# Reshaping a minibinder against RsfS

The target was the ribosomal silencing factor RsfS from Gammaproteobacteria.

Target sequence: MMINEVKDKLMEALDEVKAINPVAFDVEGLVSYADWVVIASATSNPHLKAMVRKSEEAMLKAGIKPIGIEGNNGSSEWILIDFGDIVLHLFTEEKRDFYNLEKLFVRAD

Starting binder: MSKREQFTMKAGQLRTALIRAGTFIGLLILIAKKETPSKKEKEAFDRLAKKLTKVLEKAEKLAKQVKRLAKQAGVKLNQ

Computed backbone of the complex, before any changes:
Amino acid sequence: MMINEVKDKLMEALDEVKAINPVAFDVEGLVSYADWVVIASATSNPHLKAMVRKSEEAMLKAGIKPIGIEGNNGSSEWILIDFGDIVLHLFTEEKRDFYNLEKLFVRAD
Amino acid sequence: MSKREQFTMKAGQLRTALIRAGTFIGLLILIAKKETPSKKEKEAFDRLAKKLTKVLEKAEKLAKQVKRLAKQAGVKLNQ
Repeated sequence: MMINEVKDKLMEALDEVKAINPVAFDVEGLVSYADWVVIASATSNPHLKAMVRKSEEAMLKAGIKPIGIEGNNGSSEWILIDFGDIVLHLFTEEKRDFYNLEKLFVRAD
Repeated sequence: MSKREQFTMKAGQLRTALIRAGTFIGLLILIAKKETPSKKEKEAFDRLAKKLTKVLEKAEKLAKQVKRLAKQAGVKLNQ
């Protein structure tokens, strides 16, 4: 399965779990560690955890296990899931606005 | 869990921690490039710098574990 197809499967899974504003950034050549950065918001910590589980399930169906997970603690507000060529950032809505990671991954026109 | 599996897990955790550290550094650089950052941006800079310090401390501990496990896994591979 091509990495663009895997990214699309992740985006579908995020939609199924009602993620808020999931966005995928093509970061090939922008960062050295991945081809795609995906960012999405949760309405609550329980929703955030549900999004983690759904994302892991979808990626496992594509044969991809997490290399690591950062911030998956009890009251986490920002979870980073490292799938290798795809890196997923999951935030509560407030923390997404605060960190505004999107600025790092938008290509210059 | 074998030493190779422990190494792979810890090396993955280290890689992931370093990605988060790089993300904090990127955000700090964006603020530092501004000639006149706002009061909110100065406060965010300080908060982000503290978070970066914490993740770098975690990465250092992971790196020590990865180094130890690499040596142990290398001994297993040579036996």

Every structure and effect described here is a model's prediction, plausible but never checked by experiment.

## 1. Leu30Met/Leu48Ile

We began with the binder's Leu30, which lay against target Lys103 and Leu104, and its Leu48, which touched target Tyr99. The variant ranked about level with the parent sequence, our best design so far, and was not kept. Each replacement held the same partners, so these sites seemed to tolerate similar hydrophobic side chains.

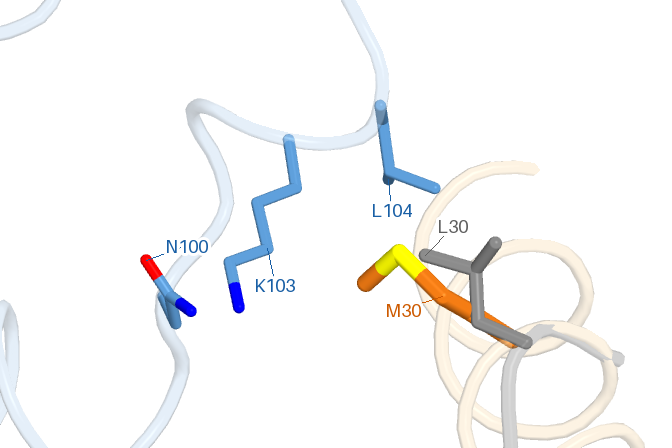
Leu30Met near target Lys103 and Leu104, with the old side chain gray, the new one orange and target residues blue. Dashes in these pictures mark polar contacts in a single prediction; the discussion ignores those that don't recur across predictions.

## 2. Arg15Glu/Leu27Lys

On the binder's first helix, Arg15 formed a salt bridge with target Asp82, rested on Ile67 and hydrogen-bonded to the backbone of Tyr33 and Gly84. Leu27 met target Leu101 and Leu104. Mutating the pair was predicted to diminish binding sharply, and no reliable complex emerged. Either mutation could have been responsible: glutamate would repel Asp82, and lysine would bring charge to a greasy patch.

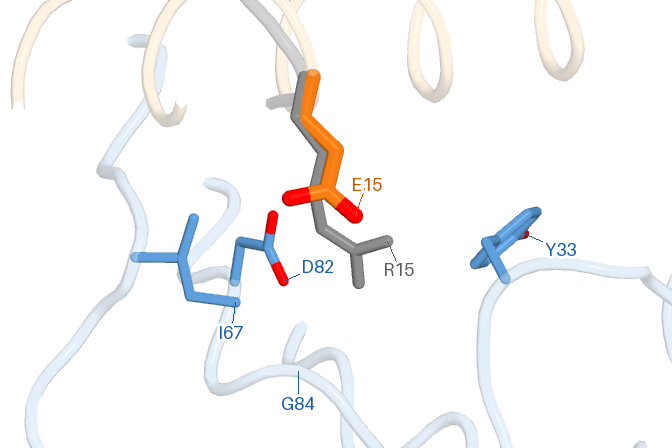
Arg15Glu overlaid on the parent's pose, with target Tyr33, Ile67, Asp82 and Gly84.

## 3. Leu30Met/Lys58Arg

Here the methionine near target Lys103 and Leu104 accompanied a mutation of Lys58, a second-helix residue paired with target Glu70. The ranking hardly moved. Arg58 kept that salt bridge while binder Arg20 lost its own to Glu70, perhaps a mere reshuffling of positive charge.

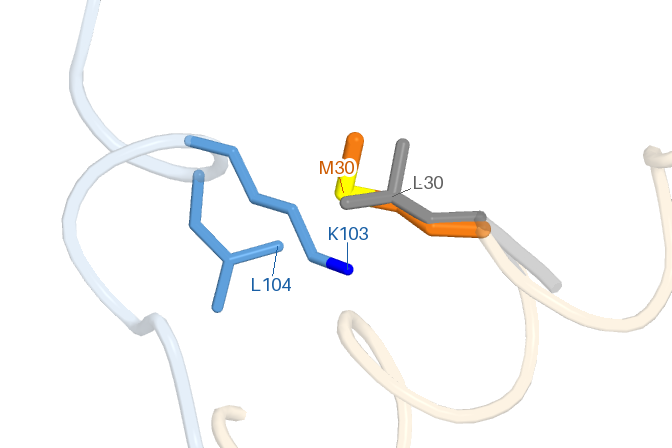
Leu30Met beside target Lys103 and Leu104.

## 4. Arg15Ile/Ala44Asn

Arg15 gripped target Asp82 and the nearby backbone, whereas Ala44 had no lasting partner. This step ranked far worse. Asn44 reached target Phe98, but Ile15 only grazed Asp82. Isoleucine offers neither charge nor side-chain hydrogen bonds, which probably explained much of the loss.

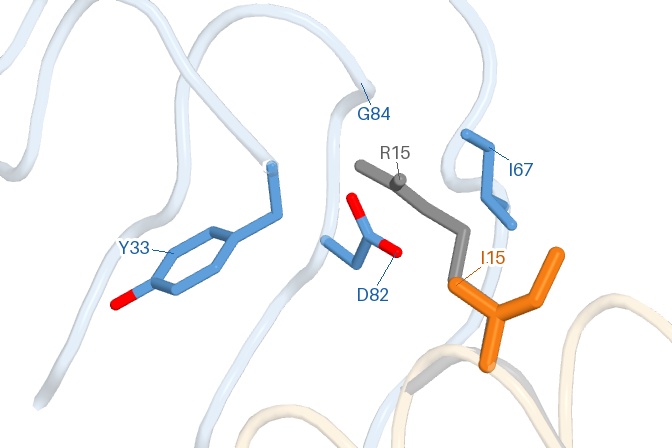
Arg15Ile among target Tyr33, Ile67, Asp82 and Gly84.

## 5. Arg15Glu/Leu27Asn

Next came Arg15, the partner of target Asp82, together with Leu27, which covered target Leu101 and Leu104. The result was a large predicted loss, with no dependable binding arrangement. Even uncharged, a polar residue at 27 did not rescue the glutamate variant, though their effects could not be separated.

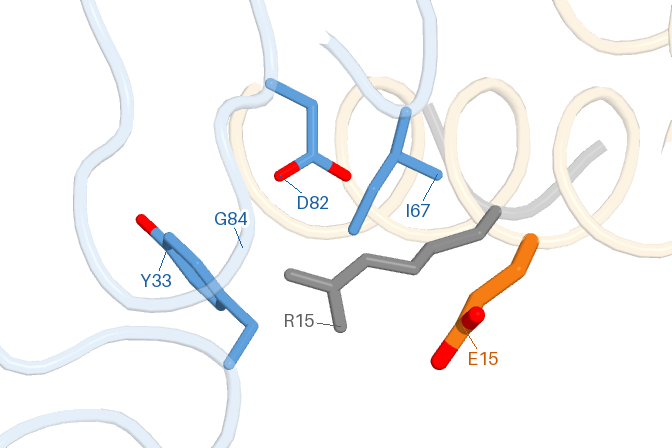
Arg15Glu with target Tyr33, Ile67, Asp82 and Gly84.

## 6. Ala17Arg/Lys58Asn

Ala17 just brushed target Glu70, to which Lys58 made its salt bridge. Predicted binding was essentially unchanged. Asn58 let go of the target and Arg17 took over the pairing, so one helix may have compensated for the other.

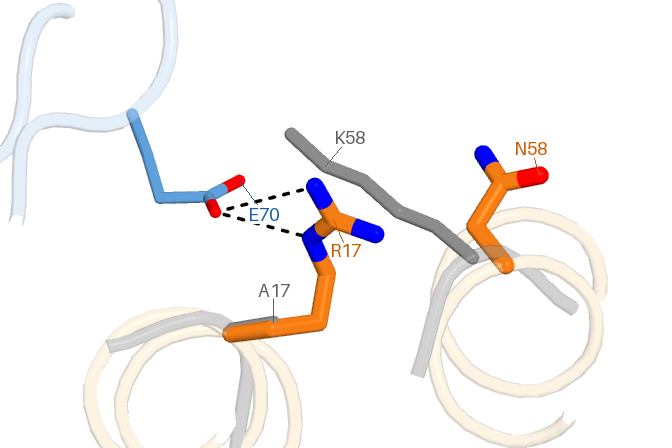
Ala17Arg and Lys58Asn around target Glu70.

## 7. Leu27Arg/Lys51Thr

Leu27 sat on target Leu101 and Leu104, and Lys51 leaned on target Tyr99. Their replacements ranked much worse. Arg27 hydrogen-bonded to the backbone of target Tyr99 and Asn100 and still touched Leu101, but left Leu104; Thr51 made no sustained contact. New hydrogen bonds apparently could not repay the lost packing.

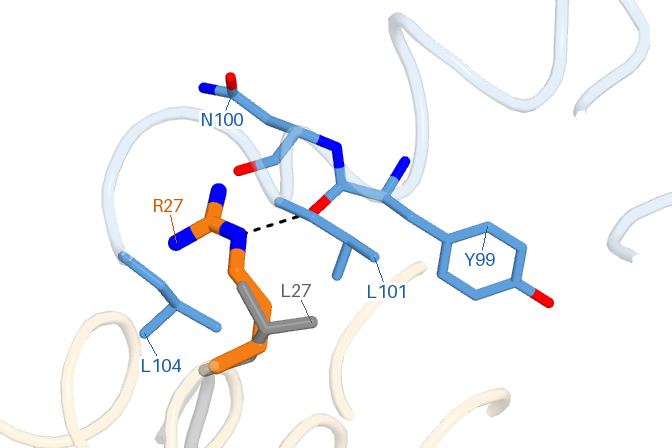
Leu27Arg near target Tyr99, Asn100, Leu101 and Leu104.

## 8. Arg15Gln/Leu48Tyr

This step altered Arg15, at target Asp82, and Leu48, at target Tyr99. It was predicted to diminish binding. Tyr48 added packing and a backbone hydrogen bond with target Phe98. Gln15 still hydrogen-bonded to Asp82, but lacked arginine's charge and backbone contacts, the likelier source of the decline.

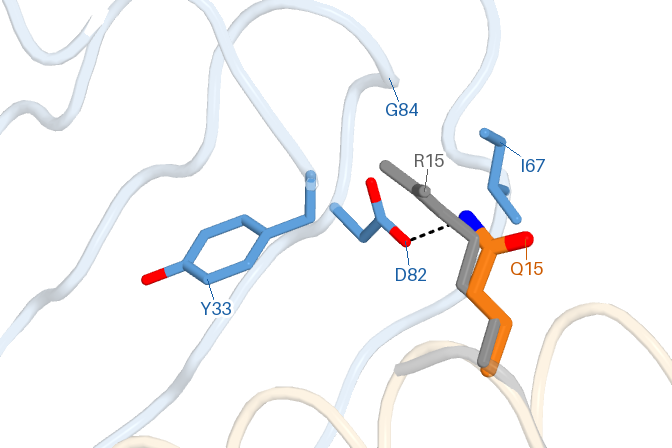
Arg15Gln facing target Tyr33, Ile67, Asp82 and Gly84.

## 9. Thr16Val/Leu27Asn

Thr16 lay along the target strand from Gly68 to Glu70 and hydrogen-bonded to Asp82, while Leu27 met the target's leucine pair. A steep predicted loss followed, and the binder could not be placed with confidence. Valine resembles threonine without its hydroxyl, but asparagine at 27 might have done the damage alone.

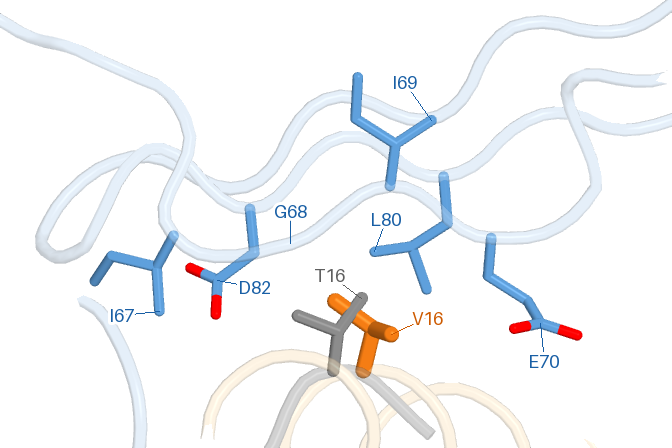
Thr16Val beside target Gly68, Ile69, Glu70 and Asp82.

## 10. Arg15Lys/Leu30Met

What about lysine for the arginine at target Asp82, with methionine for the leucine at target Lys103 and Leu104? The combination ranked worse. Met30 kept its contacts, as in earlier neutral steps. Lys15 preserved the salt bridge but lost target Ile67 and the backbone hydrogen bonds, suggesting that arginine's broad guanidinium group mattered beyond its charge.

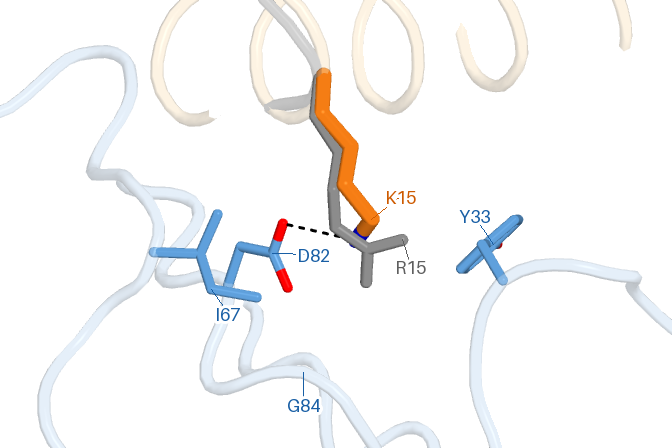
Arg15Lys with target Tyr33, Ile67, Asp82 and Gly84.

## 11. Arg15Asp/Ala17Trp

In the parent sequence, Arg15 engaged target Asp82 and Ala17 skimmed target Glu70. Predicted binding fell heavily with these mutations. Asp15 put like charge beside Asp82. Trp17 hydrogen-bonded to Glu70, but binder Arg20 and Lys58 lost their salt bridges there, so both acidic sites were probably served less well.

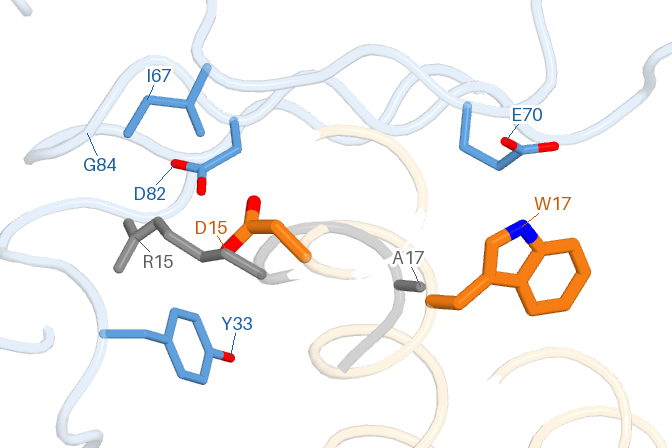
Arg15Asp and Ala17Trp near target Asp82 and Glu70.

## 12. Phe24Arg/Lys58Ser

Phe24 rested against target Trp78, and Lys58 paired with target Glu70. There was no clear predicted gain or loss. Arg24 still lay on Trp78, as a flat guanidinium group can. Ser58 lost contact, hinting that the lysine was dispensable, although a new salt bridge from binder Lys40 to target Asp97 may have compensated. The starting design remained the parent sequence.

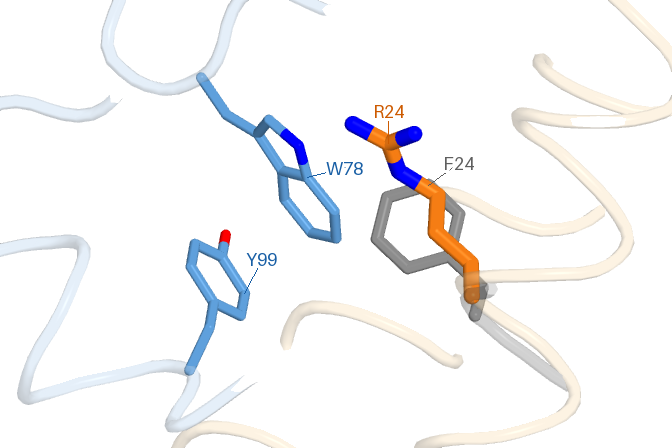
Phe24Arg beside target Trp78 and Tyr99.

## 13. Arg47Glu/Leu48Ala

These second-helix neighbors touched the target's aromatic rings, Arg47 at Phe98 and Leu48 at Tyr99. The variant ranked better and became the parent sequence. Glu47 stayed on Phe98, while Ala48 scarcely reached Tyr99. Binder Lys40 gained Phe98, and Leu27 gained Tyr99 as Lys51 left it. The helices may have settled differently, but the contacts offered no clear explanation.

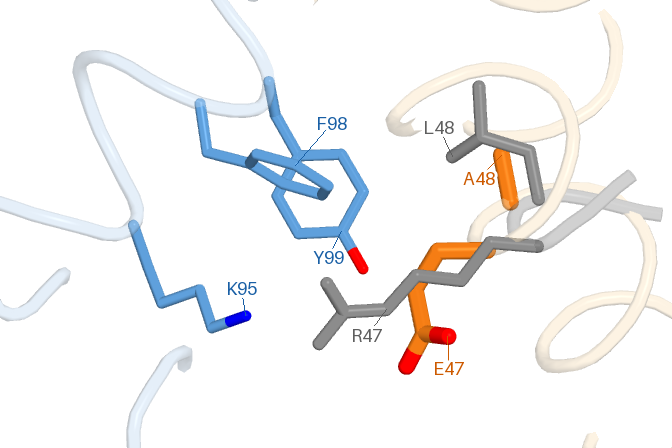
Arg47Glu and Leu48Ala near target Lys95, Phe98 and Tyr99.

## 14. Arg20Tyr/Ala44Phe

Arg20 had a salt bridge to target Glu70, backbone hydrogen bonds to Glu70 and Trp78, and packing that extended to Leu80. Ala44 now touched target Phe98. Introducing the aromatics brought a predicted loss. Tyr20 retained only the packing. Phe44 spread onto target Tyr99, while binder Leu27 and Lys40 lost their recent gains. Crowding, lost polar bonds or both could have contributed.

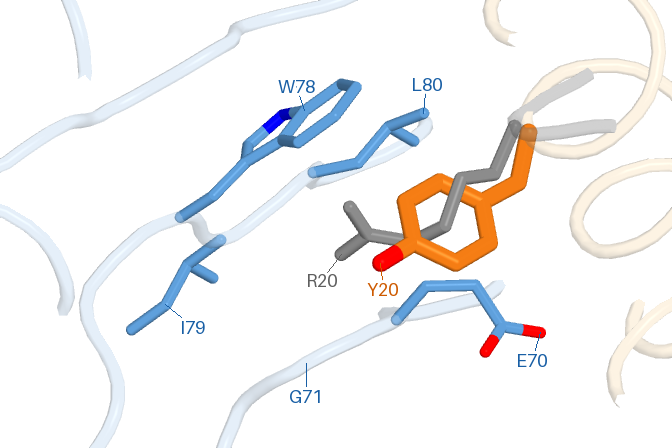
Arg20Tyr among target Glu70, Trp78 and Leu80.

## 15. Arg15Leu/Ile19Gln

Arg15 held target Asp82, and one helical turn away Ile19 nestled against target Tyr33 and Val87. The mutated binder ranked far worse and had no trustworthy placement. Plausibly each site got the opposite of what suited it: grease beside an acid, and an amide on a hydrophobic surface.

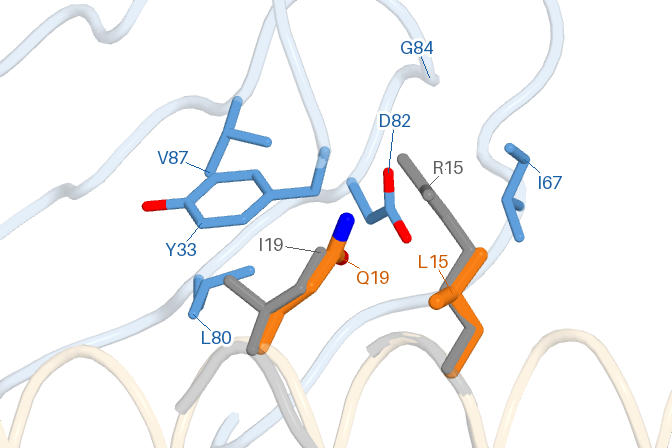
Arg15Leu and Ile19Gln overlaid on the parent's pose, with target Tyr33, Asp82 and Val87.

## 16. Ile19Met/Val55Leu

Ile19 contacted target Tyr33 and Val87, while Val55 was only just within reach of target Glu70. These conservative mutations were predicted to diminish binding greatly. Leu55 remained marginal. Met19 extended to target Leu80 and Asp82, and binder Arg15 lost its hydrogen bond to Tyr33. The longer side chain may have disturbed the arginine, though an effect of Leu55 could not be excluded.

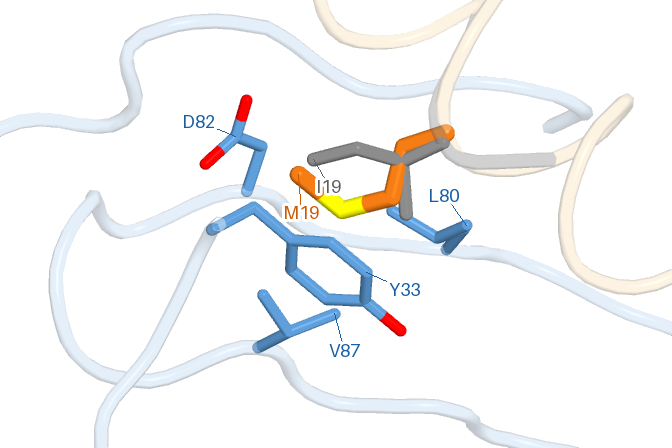
Ile19Met among target Tyr33, Leu80, Asp82 and Val87.

## 17. Glu35Arg/Ala48Leu

Glu35, in the binder's loop, had no regular target partner, and Ala48 made only glancing contact with target Tyr99. This step was predicted to boost binding and gave us a new parent sequence. The restored Leu48 spanned target Trp78 and Tyr99, and binder Ala44 and Lys51 also met Tyr99. Fuller packing was a plausible cause. Arg35 made no steady contact, but could have helped indirectly.

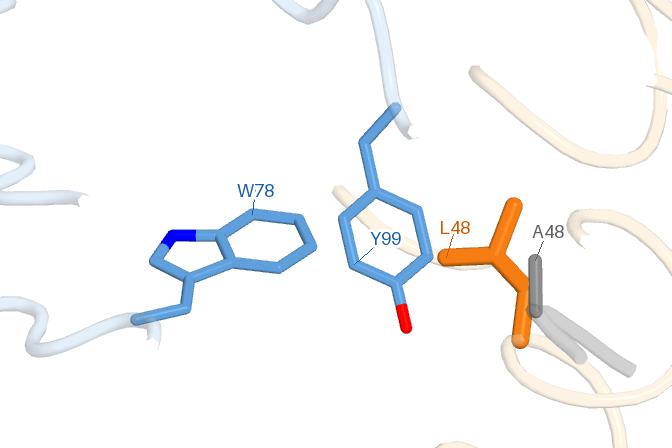
Ala48Leu beside target Trp78 and Tyr99.

## 18. Arg20Phe/Lys40Glu

By now Arg20 touched target Glu70 and Leu80, hydrogen-bonding to the Glu70 backbone without a salt bridge, and Lys40 lay on target Phe98. The variant ranked about the same, so the parent sequence stayed. Phe20 traded the hydrogen bond for contact with target Trp78, and Glu40 remained on Phe98. An aromatic at 20 was thus tolerable here, perhaps because arginine had fewer polar bonds left to lose.

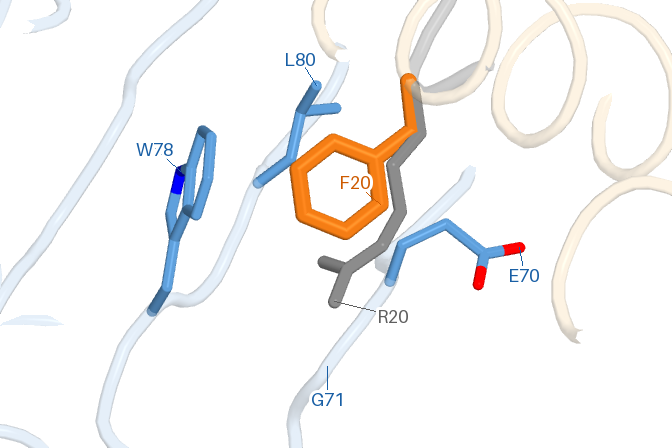
Arg20Phe among target Glu70, Trp78 and Leu80.

## What RsfS wants from a binder

The best design came from step 17 and differed from the start by Glu35Arg/Arg47Glu. It ranked far better than the starting binder, with a confidently modelled interface.

Final binder: MSKREQFTMKAGQLRTALIRAGTFIGLLILIAKKRTPSKKEKEAFDELAKKLTKVLEKAEKLAKQVKRLAKQAGVKLNQ

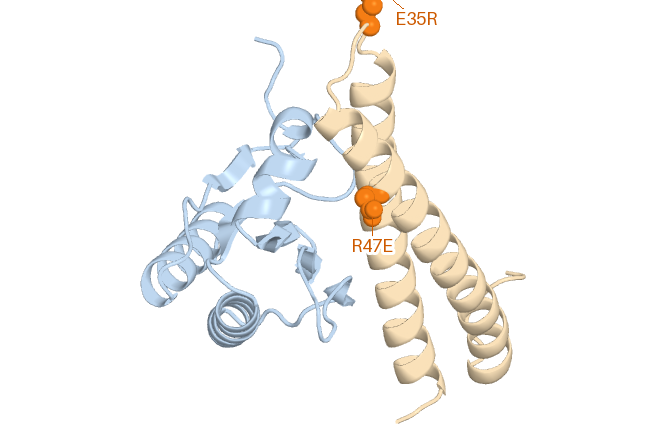
The final complex, with the target pale blue, the binder pale orange and the side chains that differ from the start as orange spheres.

The predictions favored a first helix with arginine at 15, pairing with target Asp82 and bonding to the backbone of Tyr33 and Gly84. Every variant that replaced it ranked worse, and those with acidic or hydrophobic substitutes far worse. They also favored keeping Thr16 at target Asp82, Ile19 at Tyr33, and Leu27 on Leu101 and Leu104. Polar or charged residues at 27, and even methionine at 19, looked worth avoiding, although mutations always came in pairs and none was isolated.

On the second helix, the favored arrangement covered target Trp78, Phe98 and Tyr99 with Ala44, Glu47, Leu48 and Lys51, alongside Arg35 in the loop. Binder positions 24, 30 and 58 were more forgiving. Added contacts alone did not ensure a predicted gain, which came only in designs that kept the arginine at 15 and the hydrophobic residues at 19 and 27.